The target is the minor tail protein of an unclassified Bendigovirus, or possibly one domain of it.

Target sequence: MTTTIRDAHAIRTALMNAYKPEINALKEALSARQAEGTEWTVTLELVAHGPAHSGVWDSHIQAKADNGEYIWFGNTMDGDLATSASDETGWIAAWYADDGECQLFTDPGSAYDTITKALDALV

Starting minibinder: SSYPLIIHIEYETDSLEEAEALNKESIDYLLGSPEIDLELKGVDVERVERGGKTYFQFKIEFLVN

Here is the predicted structure of the unmutated complex.
Amino acid sequence: MTTTIRDAHAIRTALMNAYKPEINALKEALSARQAEGTEWTVTLELVAHGPAHSGVWDSHIQAKADNGEYIWFGNTMDGDLATSASDETGWIAAWYADDGECQLFTDPGSAYDTITKALDALV
Amino acid sequence: SSYPLIIHIEYETDSLEEAEALNKESIDYLLGSPEIDLELKGVDVERVERGGKTYFQFKIEFLVN
């Protein structure tokens, strides 16, 4: 057993428990904003890089529409998911076309205290 | 309610067999967690060369119940 596997597991478990309210709030907000028939899938994505990796990198909450567009949410300065309270800087978001081109994003230099405020702030 | 959890893990090795064994340890560890109810839905692997080193990148899909 490697230290990286244990550390990644402990961090992912904490992240899953910490983000269930945010995922539920995001699902509700997306339902309220979209026309009937648009389906959103909200997924938690965690990335652990190799045996030297002691945390979660390039991680986000993703909301993906049935047309292939998607929104990435993060709560650190780099738009990742925080692995400790000291890394939290507020929620930011970016909306992408199905080809990965960014269409909208939260204002640089701003961050929001809830994931749904970041959703509302996309411009 | 239930939602997908996608986990991406890479292992630095040139042996697929070693990478698969390490990934099985990771999956077993996650499935054995008492704090979270996970259901394994799928596993995919891709070989990647980067910086003169070989990695096997796994994409693991769970359902969180």

All structures and outcomes here are computational predictions, so every effect on binding is computed rather than measured.

The variant L22Q+Y29K ranks far lower than the starting design, which serves as the template. Both substitutions lie in the binder's first helix, where L22 grazes target T2 and Y29 rests against target H9. The variant cannot be placed reliably, but trading an aromatic ring for a flexible, charged lysine may remove useful packing.

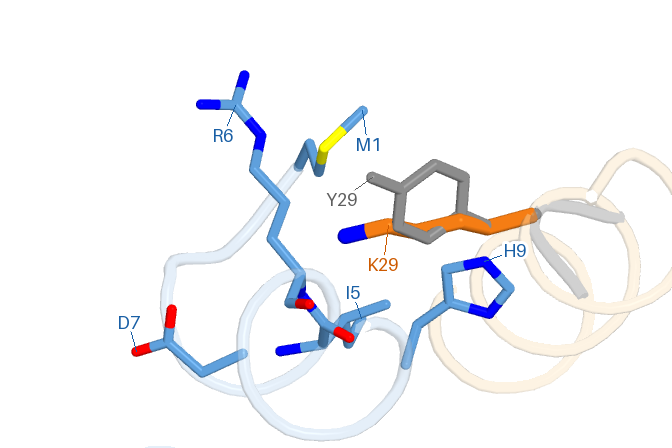
Y29K laid onto the template's pose near target I5 and H9, with the old side chain gray, the new one orange and target residues blue. Only one of the repeated predictions is pictured each time, with dashes for its possible hydrogen bonds; some don't hold up in repeat predictions, and the text doesn't count them.

P4I+I6D is strongly disfavored by the calculation. In the binder's first strand, P4 makes a backbone hydrogen bond with target L44, while I6 pairs with target L44 and L46 and lays its side chain over T43 and E45. The new pose is uncertain, though aspartate is a poor strand former and could be repelled by E45.

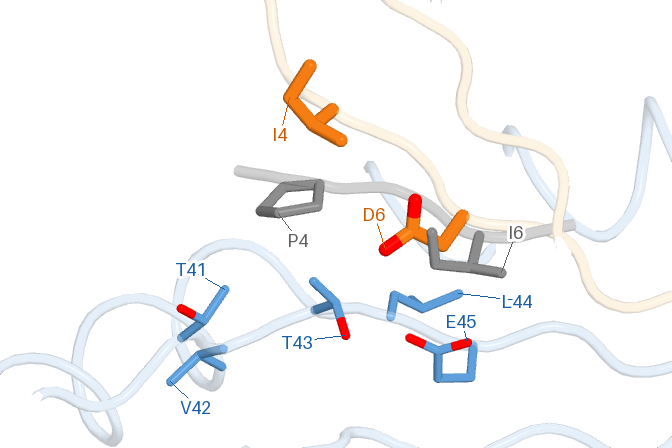
P4I and I6D beside target residues T41 to E45.

With Y3N+I7W, the modelled interaction gets much weaker and no dependable pose emerges. Binder Y3 sits against target K20, I23 and L44, a largely nonpolar patch that a small amide would cover poorly. Binder I7 only brushes target L46, and tryptophan may be too bulky for its place in the strand.

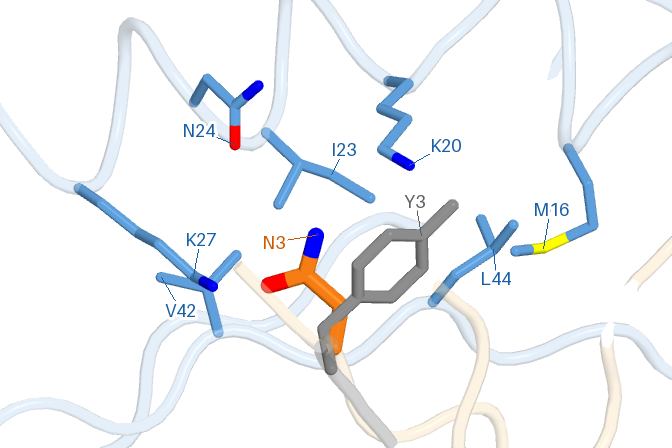
Y3N overlaid on the template's pose, near target K20, I23 and L44.

S1E+L22F ranks far below the template. Binder S1 lies at the fringe of target K20, N24 and K27, and L22 hardly reaches target T2. A glutamate near lysines looks reasonable, but the variant has no trustworthy pose, and such faint original contacts do not explain the drop.

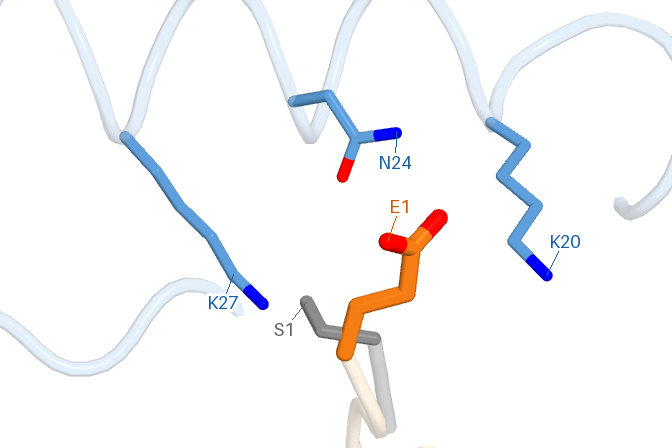
S1E set onto the template's pose, by target K20, N24 and K27.

The calculation heavily disfavors E10A+L30Y. Binder E10 extends the strand pairing to target A48 and leans on H49, while L30 in the helix meets target R12. Alanine would give up side-chain packing and tyrosine might crowd the helix face, although the placement is too uncertain to confirm either.

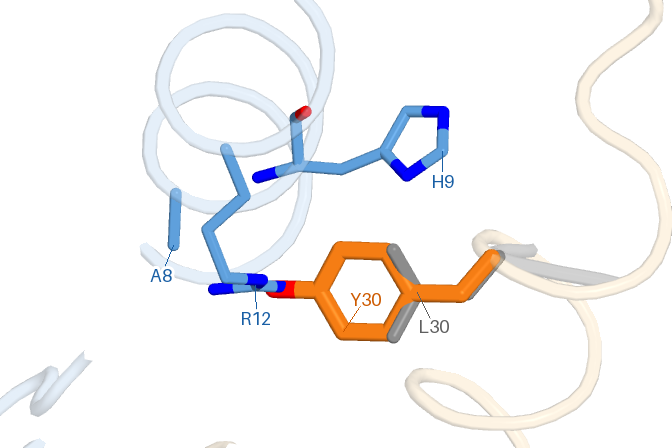
L30Y laid onto the template's pose, facing target A8, H9 and R12.

Y3E+E12Y ranks lower, again without a settled pose. Binder E12, in the first strand, has no consistent target contact to lose. Glutamate at position 3 could in principle pair with target K20, but it puts a charge where the ring covered I23 and L44, which may cost more than it offers.

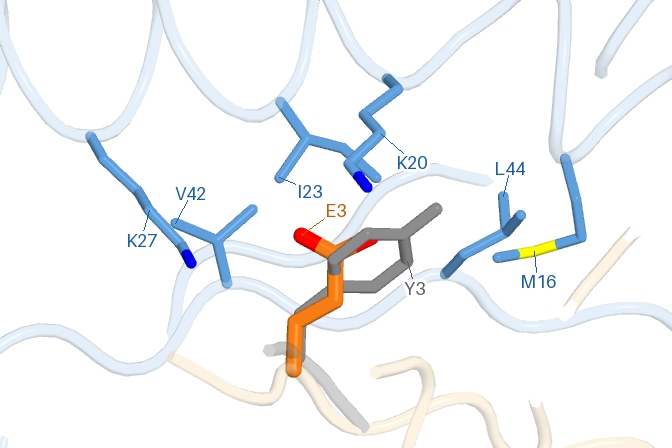
Y3E superposed on the template's pose, near target K20, I23 and L44.

Y3K+I6K makes the modelled interaction far weaker. Lysines replace the binder side chains that cover target I23 and L44 at one site and T43 and E45 at the other. Their contacts cannot be read from the unreliable model, but any attraction to E45 seems insufficient to offset the lost nonpolar packing.

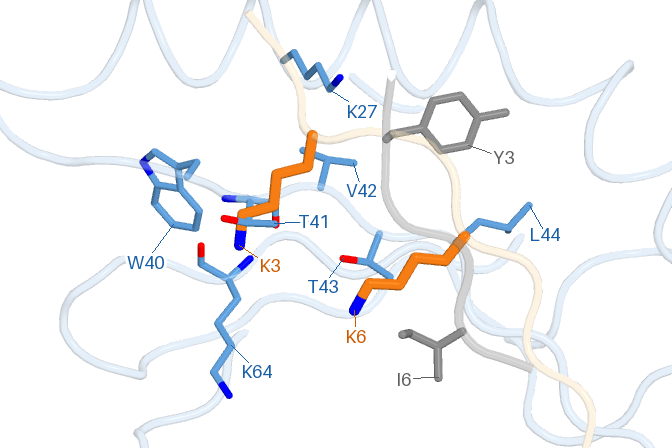
Y3K and I6K laid onto the template's pose, with target K27 and W40 to L44.

I6Y+E10Q also ranks much lower and leaves the binder's position unresolved. Both residues belong to the binder's pairing strand, I6 over target T43 and E45, and E10 against H49. Glutamine keeps the shape of glutamate without its charge, while tyrosine is far larger than isoleucine, so either charge or fit could be responsible.

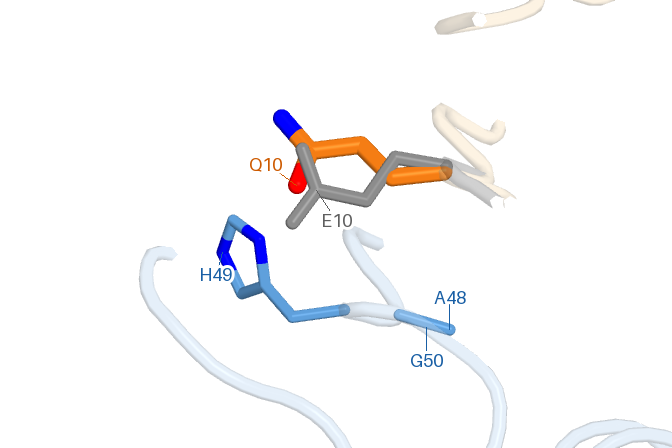
E10Q overlaid on the template's pose, next to target A48, H49 and G50.

S1E+I6M is strongly disfavored by the calculation, with no firm pose. Methionine keeps binder position 6 nonpolar over target T43 and E45 but lacks the branching near the backbone that suits isoleucine to a strand. S1E, at the edge of the interface, has already appeared in a variant that ranks far lower, so it may share the blame.

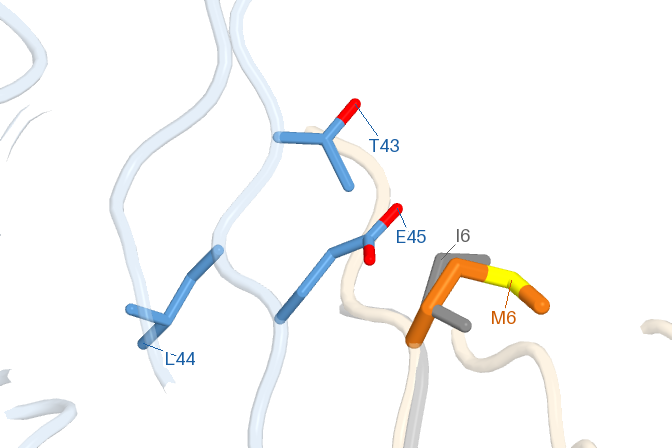
I6M set onto the template's pose, over target T43, L44 and E45.

For Y3L+P4L, the modelled interaction gets weaker. Leucine is hydrophobic but may not fill the space that binder Y3 occupies among target K20, I23 and L44. Binder P4 contributes a backbone bond to L44 that leucine could in principle keep, though the pose is too doubtful to tell.

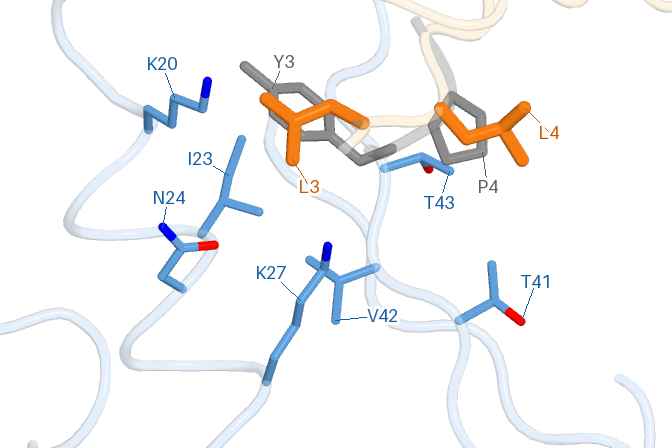
Y3L and P4L near target K20, I23 and T41 to T43.

H8W+Y29N falls far down the ranking and yields no credible placement. Binder H8 pairs through its backbone with target L46 and A48 and rests on V47, where tryptophan may be hard to accommodate. In the helix, asparagine would offer target H9 much less surface than Y29 does.

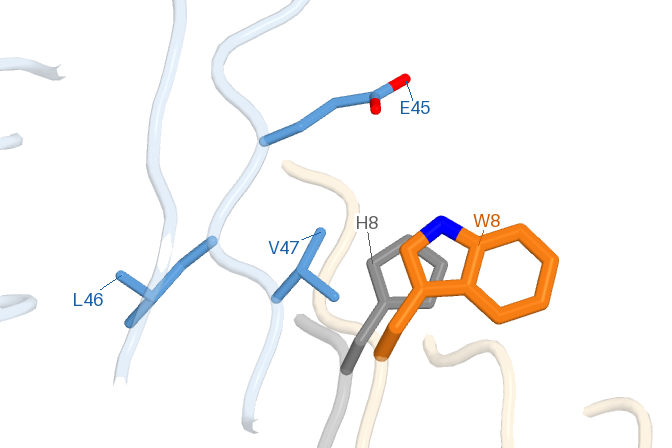
H8W alongside target E45, L46 and V47.

P4N+L22R is strongly favored by the calculation and becomes the template. Binder N4 keeps the backbone bond to target L44 and adds packing against T43. Unlike proline, it also has a backbone NH, which may suit strand pairing. Where L22 only skimmed target T2, R22 reaches target T4, packing against it and forming a hydrogen bond. Binder E25 and L30 gain contacts with target T4 and A8 respectively, suggesting a better seated helix. The credit cannot be divided between the two substitutions.

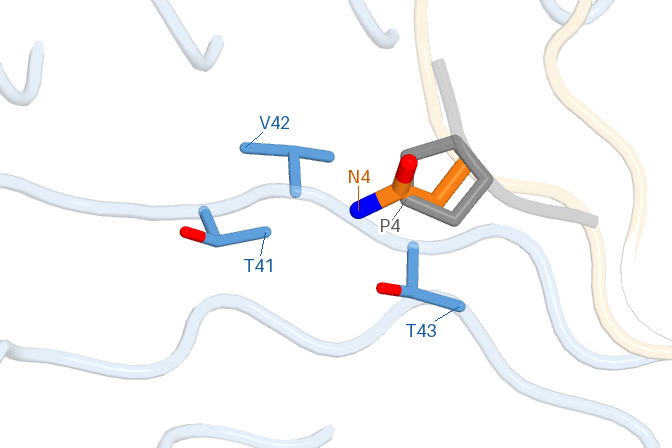
P4N beside target T41, V42 and T43.

Y11V+L30D ranks far lower than this new template. Binder Y11, in the first strand, scarcely meets target T4, but L30 lies against target A8, I11 and R12. No reliable pose shows whether aspartate pairs with R12, and a short, charged side chain is probably a poor match for the nonpolar neighbors.

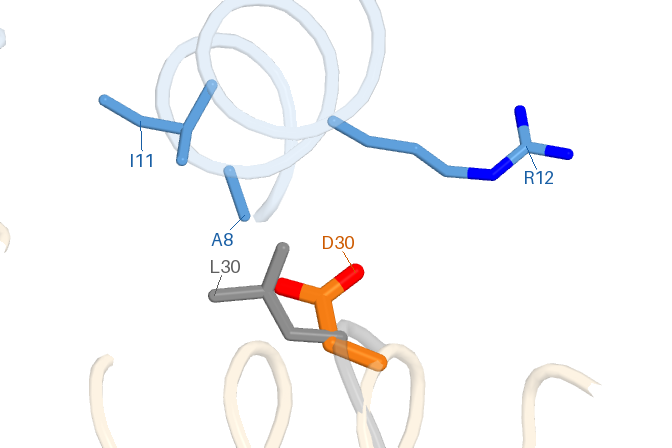
L30D laid onto the template's pose, by target A8, I11 and R12.

The modelled interaction weakens sharply with S2D+Y29T, and the binder's placement becomes uncertain. Binder S2 bonds to target K27 through its backbone, which aspartate could also do. Binder Y29 now spans target I5, A8, H9 and R12 and hydrogen-bonds to H9. Threonine is probably too short to replace that ring, although no variant changes Y29 alone.

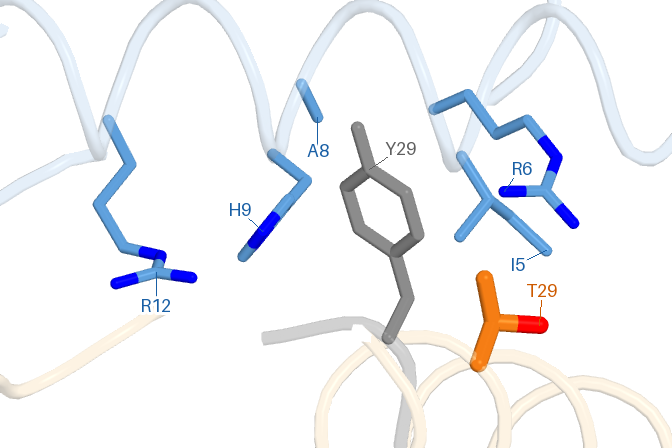
Y29T facing target I5, A8, H9 and R12.

R22L+E35R is heavily disfavored by the calculation and has no well-defined pose. Restoring leucine removes the arginine that bonds to target T4. Binder E35, in a loop, forms a salt bridge with target R12 and touches M16, so reversing its charge would be expected to cause repulsion. This pairing leaves the value of R22 itself open.

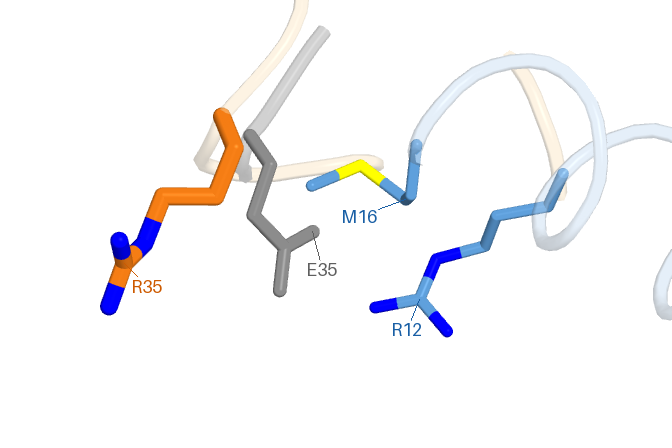
E35R superposed on the template's pose, near target R12 and M16.

I6L+E25M ranks much lower. In the template, binder I6 still covers target T43 and E45, and E25 in the helix sits against target T4 and I5. Leucine differs from isoleucine only in branching, which hints at a strict shape requirement, but E25M and the unresolved pose prevent a firm conclusion.

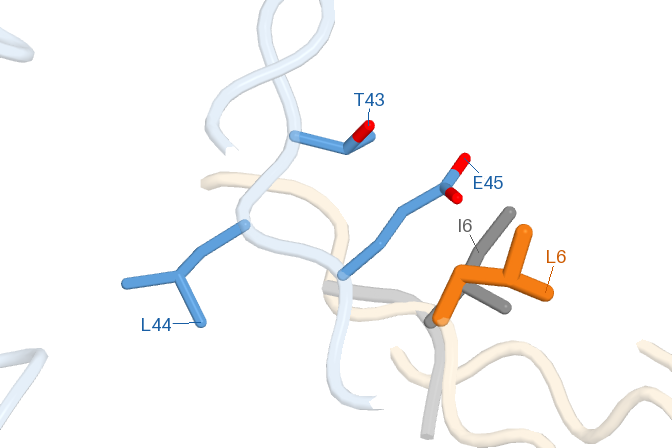
I6L over target T43, L44 and E45.

Y3G+N4D gives a far weaker modelled interaction, without a dependable pose. Glycine strips away the binder ring that meets target K20, I23 and L44, and probably loosens the strand as well. Aspartate keeps the size of N4 but brings a charge next to target T43.

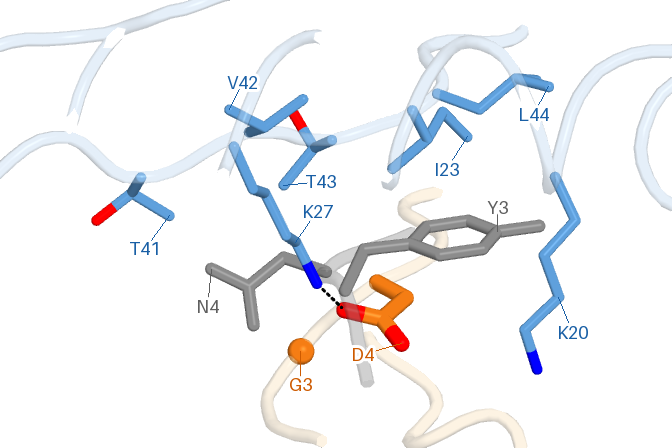
Y3G and N4D near target K20, I23 and T41 to L44.

Y3F+S26F ranks far higher and becomes the template. Binder F3 retains the contacts with target K20, I23 and L44 and adds L15 and V42, suggesting that the ring nestles deeper without its hydroxyl. Binder S26 made only glancing contact with target T4 and A8, whereas F26 packs against T4, D7, A8 and A48, apparently filling a gap between the target's helix and the end of its strand. Binder H8 gains packing with target W57, I9 with A48, and E10 a backbone bond with H49. In exchange, binder S1 loses a hydrogen bond to target N24, and L5 its contacts with target L15 and L46. Either phenylalanine, or both, may drive the gain.

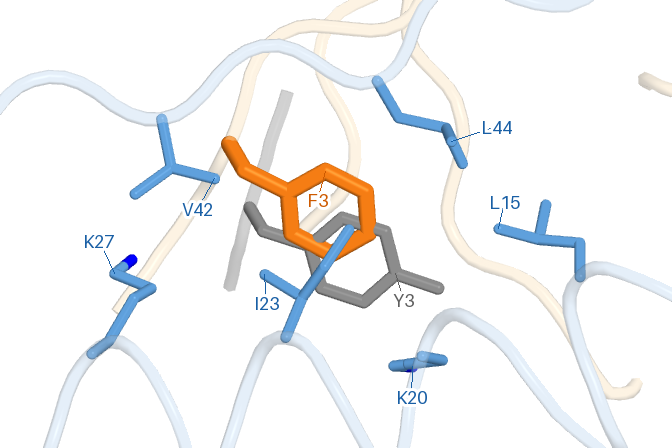
Y3F among target L15, K20, I23, V42 and L44.

The best design carries Y3F+P4N+L22R+S26F. It ranks far above the starting design, and its interface is predicted with confidence.

Final sequence: SSFNLIIHIEYETDSLEEAEARNKEFIDYLLGSPEIDLELKGVDVERVERGGKTYFQFKIEFLVN

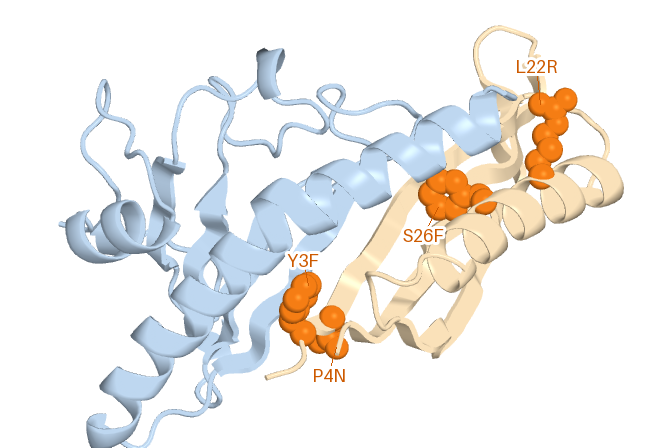
The whole final complex, with the target pale blue, the binder pale orange and the side chains that differ from the start as orange spheres.

The predictions favor a binder that pairs a strand with target V42 to H49 and lays a helix along target T4 to R12. On the strand, they favor phenylalanine at position 3 for the patch around target L15, I23 and L44, asparagine at 4 to hydrogen-bond with target T43, and isoleucine at 6 over T43 and E45. Binder H8 and E10 continue the pairing and reach target W57.

On the binder's helix, the favored side chains are phenylalanine at 26 against target T4, D7, A8 and A48, tyrosine at 29 by target H9, and leucine at 30 against target I11 and R12. Binder E25 packs against target T4 and I5, and E35 and I36 in the following loop meet target M16. Binder R22 is carried along, but its contact with target T4 is not among those of the final model.

The calculation argues against nonaromatic residues at binder positions 3 and 29, replacements for I6 or L30, and a positive charge at 35 near target R12. Every substitution is tested with a partner, so these single-position preferences remain inferences.